Changing a minibinder against a YlxR domain-containing protein

The starting design is a helical minibinder of 76 residues, modelled against a YlxR domain-containing protein from the Terrabacteria group. All structures and binding effects described here are computed, not measured.

Target sequence: MEAPTIAQGVRPRRQPQRTCIACRAEQGKRELIRLVRTPEGRVRVDPSGKANGRGAYVHPNRECWEKALRGGTIKNALKITPAVDDIEALRAFGLALPAKEGDSV

Starting design: SLFELVKKIMDRYMDRARRVIGEKHPKKFEGLKNLYEKSIERARTEKDDEKLIKILINFIKNFLDAYEYYVKLEKQ

Modelled complex:
């Protein structure tokens, strides 16, 4: 429910928490990539996090990305069966993500 | 040829990414390099010009989406 508000001047930012739909761990929203269901019923990556529509969040690594694309994970999170072309685009985007094995930060 | 033009364009994106994030975030750059390599492999064997242009457009979109996310993390 938390939204960015600055109506009463500067307030301390706390990063909203979101759950990765692939591994179910909570993470600060900036640490996740947002998938959006647009009002037109399409599903795409939303790197800015500001696109209009229902959102779901995934860790930016190939393991979580591939897991999110399997089964009904996106369907359950976004309440829509993504178009085949949208799934293919999401899979192609996943190629740009690092492998998870990098534990150093 | 059209493929050589497509490759030249994709190489320019990779050059920018190498300069901006390559040394600081090698694993993120490796991801972009993986996207590049897969895209080039598909483009090299594609004989239909329209499909070849689509491969380039998809590469640019996916590259810029990932790049924008990676650069956003740098501005914390």

The binder's second helix lies along target L95 and A96. Its third helix covers target A92, F93 and P47, and places Y69 against target L32, I33 and P60. Each round alters the working design, the best so far.

Round 1 makes D65S and Y70F. Binder D65 rests on target P47 and F93, while Y70 hydrogen-bonds to the backbone of target A96. The pair comes out far behind in the prediction, with no reliable pose. Phenylalanine cannot make that bond and serine has less reach, so either could be responsible.

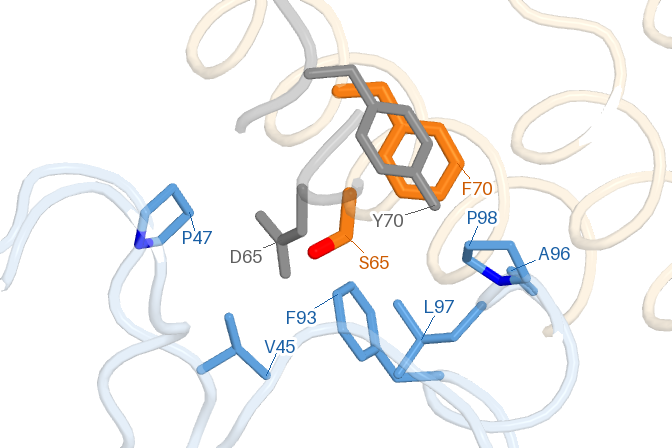
D65S and Y70F near target P47, F93 and A96, with old side chains gray, new ones orange and target residues blue. Each close-up shows one of several predicted models, with close polar atoms joined by dashes; the text follows the consensus of the predictions, so the two can differ.

Round 2 combines A66L and K75A. Binder A66 sits against target F93, and K75 has no steady contact. The modelled interaction gets weaker and the placement becomes uncertain. Leucine may be too bulky beside the ring, though the changes are not tested separately.

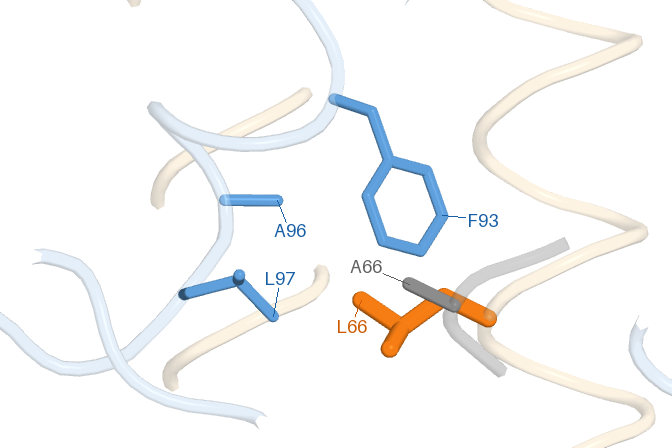
A66L beside target F93, A96 and L97.

In round 3, G31W and L32M replace a binder glycine that grazes target L95 through P98 and a leucine that grazes target A96. The variant scores far below the working design in the prediction and finds no dependable pose. Tryptophan may need room that the target's close approach does not allow.

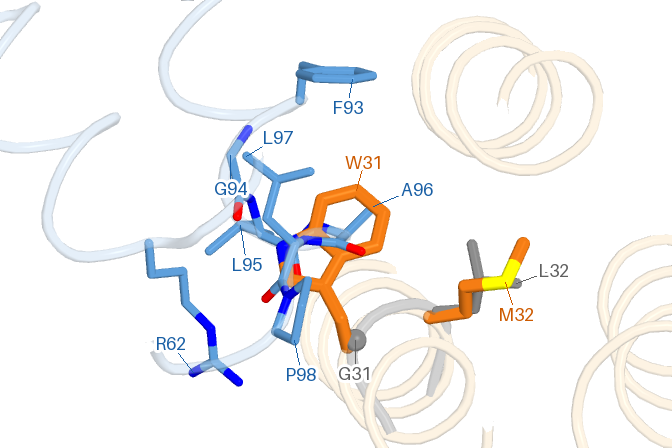
G31W and L32M overlaid on the earlier pose, near target L95 through P98.

Round 4 pairs N62A with Y69F. Binder N62 touches target A92 and F93. Y69 hydrogen-bonds to the backbone of target R30 and E31 and lies against target L32, I33 and P60. The predicted interaction gets much weaker. Both changes remove polar groups, but without a trustworthy pose the loss cannot be traced to either.

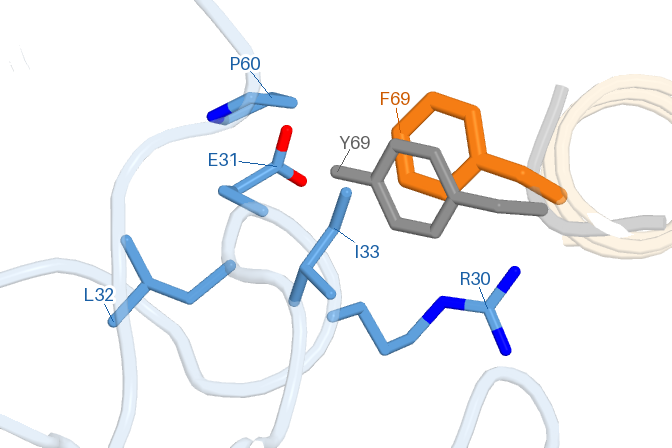
Y69F overlaid on the earlier pose, among target R30 through I33 and P60.

Round 5 tries E68D, shortening a binder side chain that leans on target P47. It comes out behind in the prediction, its position unresolved. The charge is unchanged, so the likely cost is lost reach, or aspartate's poorer fit in a helix.

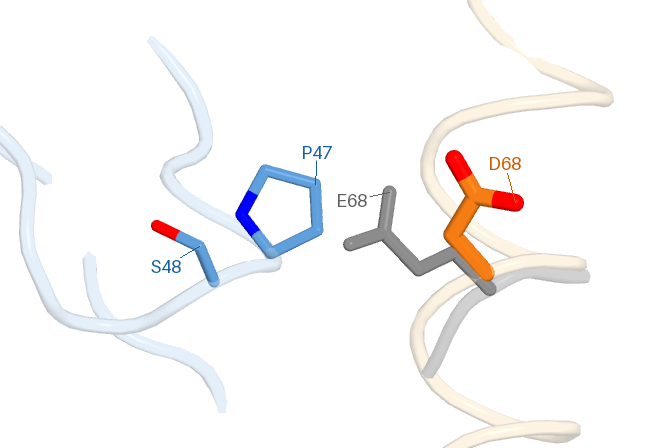
E68D beside target P47 and S48.

Round 6 makes L35Y, where the binder's leucine meets target L95 and A96. The prediction comes out about level, and the starting design stays. Tyrosine adds target A92, and in a shifted pose binder Y69 reaches target F93. However, binder N62 leaves target F93, and D65 and E68 leave target P47. The gains and losses seem to cancel.

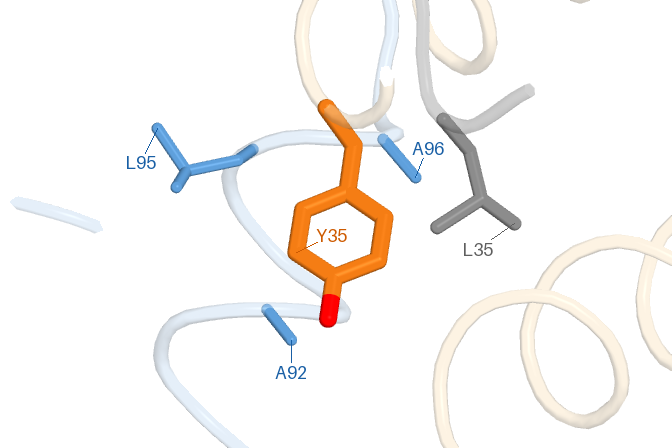
L35Y beside target A92, L95 and A96.

Round 7 brings N62T, at the contact with target A92 and F93, and Y69R, at the ring lying on target L32, I33 and P60. The modelled interaction gets far weaker, with no clear placement. Arginine plausibly suits that nonpolar patch poorly, though threonine may contribute.

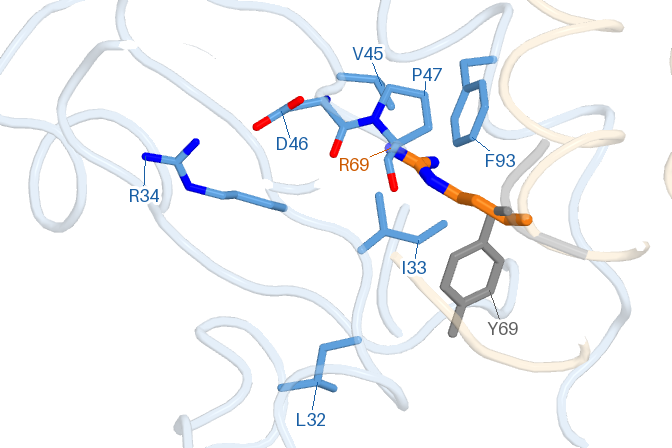
Y69R overlaid on the earlier pose, near target L32, I33 and P47.

Round 8 tests L32N on a binder leucine that only brushes target A96. This falls far behind in the prediction and yields no settled pose. So light a contact does not explain the loss. The leucine may instead support the binder's own fold.

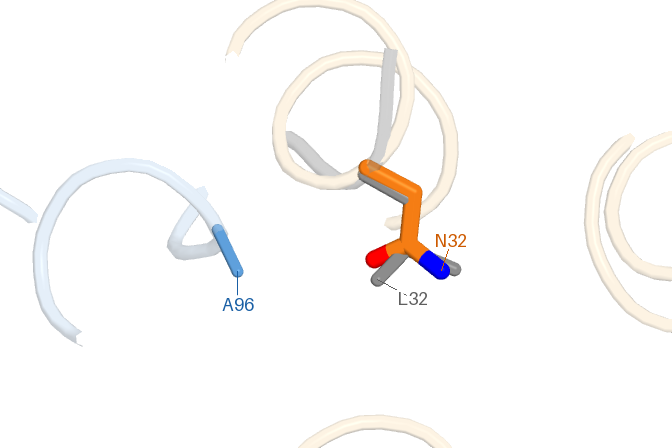
L32N overlaid on the earlier pose, near target A96.

Round 9 joins L35F, at the contact with target L95 and A96, to E68D, at the contact with target P47. The prediction puts the pair far below the working design, without a usable pose. E68D loses ground alone, and phenylalanine evidently fails to rescue it.

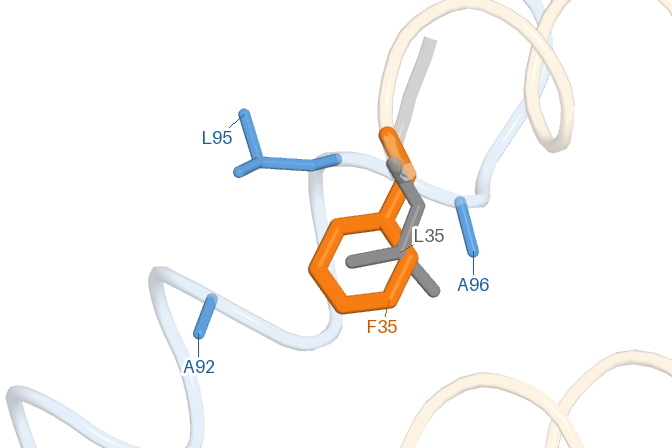
L35F overlaid on the earlier pose, beside target A92, L95 and A96.

Round 10 makes G31M and L73E. Binder G31 skims target L95 through P98, and L73 skims target R30 and E31. The modelled interaction weakens sharply, and no firm pose emerges. Crowding at position 31 would fit round 3 too, but the new charge at 73 is another candidate.

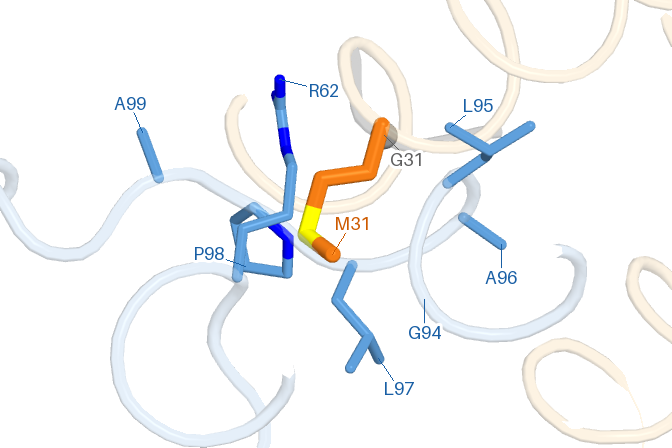
G31M overlaid on the earlier pose, near target L95 through P98.

Round 11 combines K28Y and K72R. Binder K28 hardly meets target A96, while K72 hydrogen-bonds to the backbone of target P47. The pair comes out far ahead in the prediction and becomes the working design. Y28 now lies against target P98, as does binder K27. R72 rests on target S48, though near the like charge of target R30. An aromatic ring on proline is a favorable pairing and may explain the gain, but the changes arrive together.

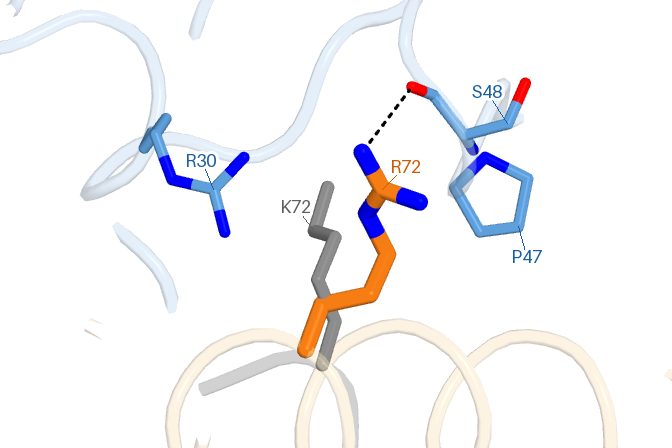
K72R near target R30, P47 and S48.

Round 12 tries Y28V, replacing the ring on target P98. The variant scores far below the working design in the prediction and has no assured pose. Short, branched valine probably cannot cover the proline, which supports a real role for the tyrosine.

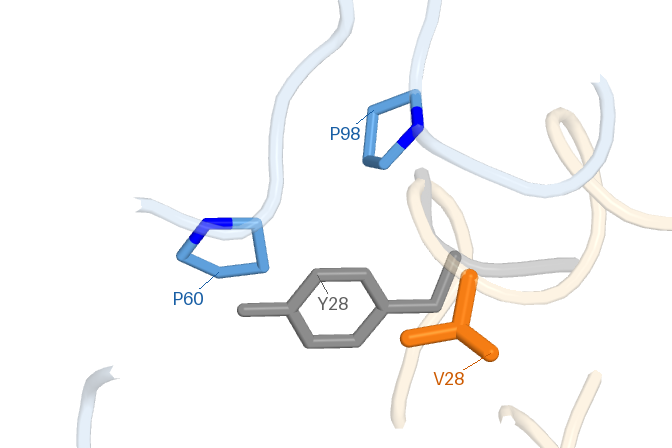
Y28V overlaid on the earlier pose, near target P60 and P98.

Round 13 makes E30R and N62A. Binder E30 has no steady target contact, and N62 at this stage touches target F93. The modelled interaction gets stronger, and both changes are kept. A62 meets target A92 and F93, and binder L35 gains target A92, while Y69 loses target L32. Alanine may let the helices sit closer. The binder's new R30 makes no steady contact either, but an indirect effect remains possible.

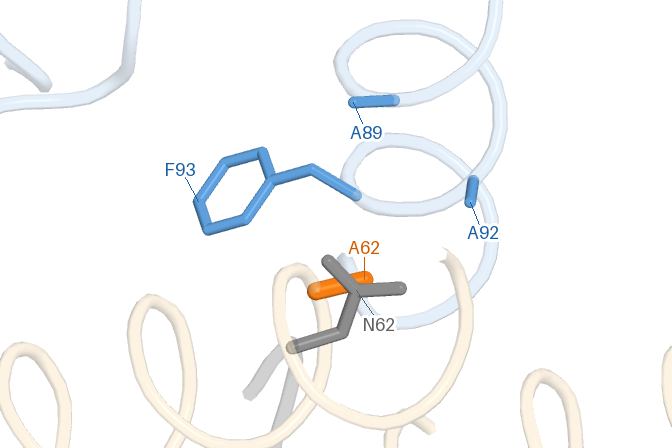
N62A beside target A89, A92 and F93.

Round 14 tests R72H, where the arginine rests on target S48 and hydrogen-bonds to its backbone. The predicted interaction is essentially unchanged, so R72 stays. Histidine only brushes target P47 and S48, suggesting that the hydrogen bond contributes little.

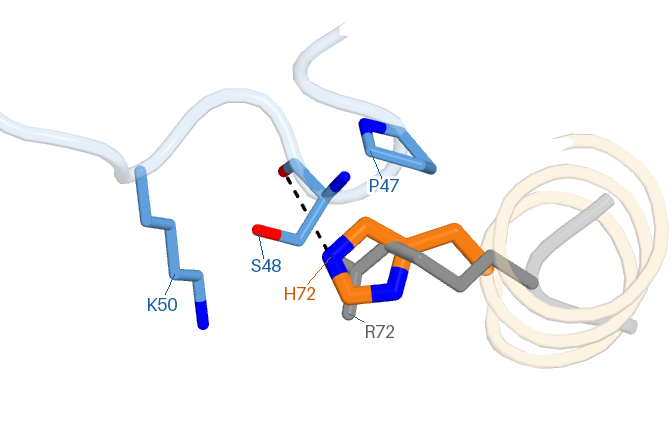
R72H near target P47, S48 and K50.

Round 15 tries Y69F alone. Binder Y69 now lies on target I33 and P60, without its original hydrogen bonds. The change comes out ahead in the prediction and is carried forward. F69 keeps both contacts and regains target L32. A hydroxyl without a partner is probably a burden in this nonpolar patch. Y69F and N62A fared badly together in round 4, so their effect appears to depend on the surrounding design.

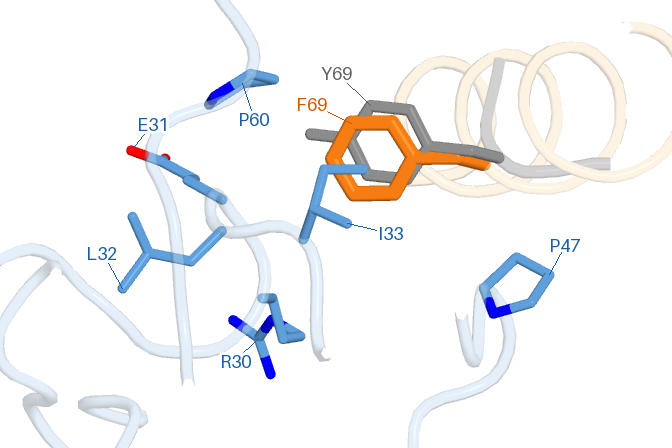
Y69F among target L32, I33 and P60.

Round 16 pairs A66N with R72K. Binder A66 touches target F93, and R72 here hydrogen-bonds to the backbone of target P47. The modelled interaction gets much weaker, leaving the pose in doubt. Since lysine made that same bond in the starting design, suspicion leans toward asparagine, which, like leucine in round 2, may crowd target F93.

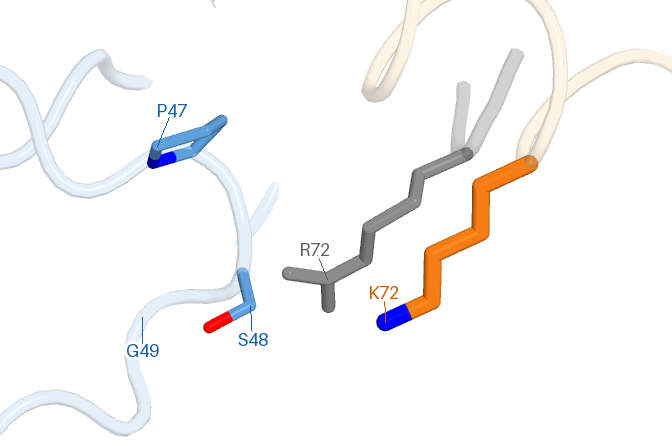
R72K overlaid on the earlier pose, near target P47, S48 and G49.

Round 17 makes D65A and F69Y. Binder D65 lies on target V45, P47 and F93, and F69 on target L32, I33 and P60. The pair scores below the working design in the prediction. A65 loses target P47, while Y69 hydrogen-bonds to the backbone of target E31 but loses target L32. The bond apparently does not repay the lost packing, though each change's share is unknown.

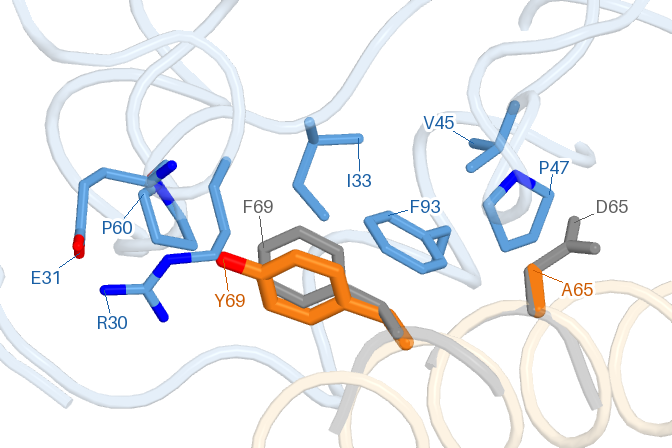
F69Y and D65A near target E31, I33, V45, P47, P60 and F93.

Round 18 combines K27W and L32E. Binder K27 rests on target P98, and L32 just brushes target A96. The variant comes out far behind in the prediction, with no credible pose. As in round 8, a polar replacement for the leucine may disturb the fold, so tryptophan's own effect is unclear.

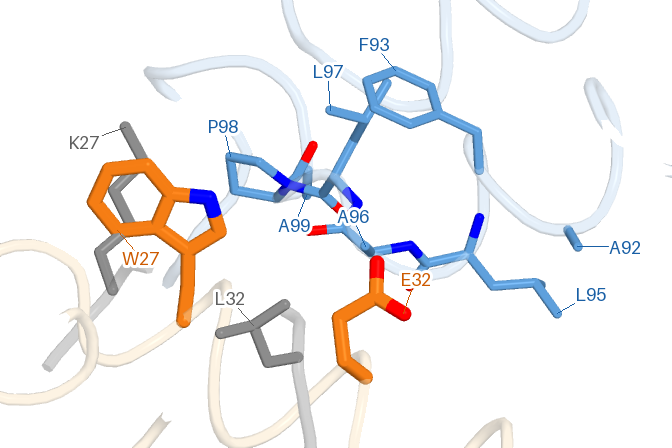
K27W and L32E overlaid on the earlier pose, near target A96 and P98.

The best design overall is the one from round 15, carrying K28Y, E30R, N62A, Y69F and K72R. It comes out far ahead of the start in the prediction, with a confidently modelled interface that includes a hydrogen bond from binder Q76 to target R30.

Final design: SLFELVKKIMDRYMDRARRVIGEKHPKYFRGLKNLYEKSIERARTEKDDEKLIKILINFIKAFLDAYEFYVRLEKQ

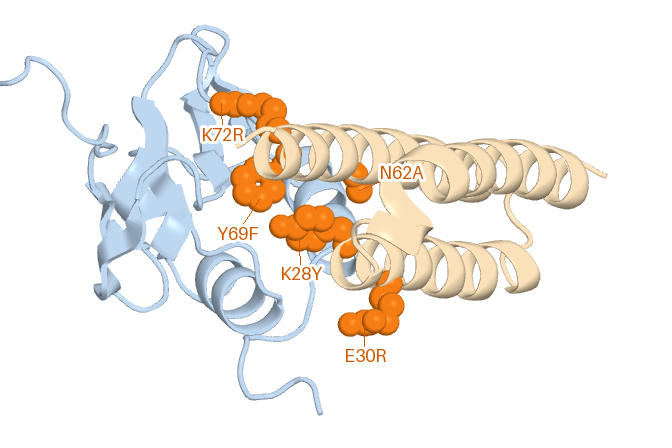
The final complex, target pale blue and binder pale orange, with side chains that differ from the start as orange spheres.

The predictions favor a binder that covers this target's nonpolar patches closely. That means phenylalanine at binder position 69 for target L32, I33 and P60, and tyrosine at 28, near target P98. Alanines at 62 and 66 suit target F93, and leucine at 35 spans target A92, L95 and A96. Binder D65 and E68 seem to need their length to reach target P47. Binder N34 and Y70 keep hydrogen bonds to the backbone of target L95 and A96, while position 72 accepts arginine or histidine.

The clearest changes to avoid, each predicted to lose on its own, are valine at binder position 28, asparagine at 32 and aspartate at 68. Larger residues at 31 or 66 and arginine at 69 also look unfavorable, although that evidence comes only from paired changes.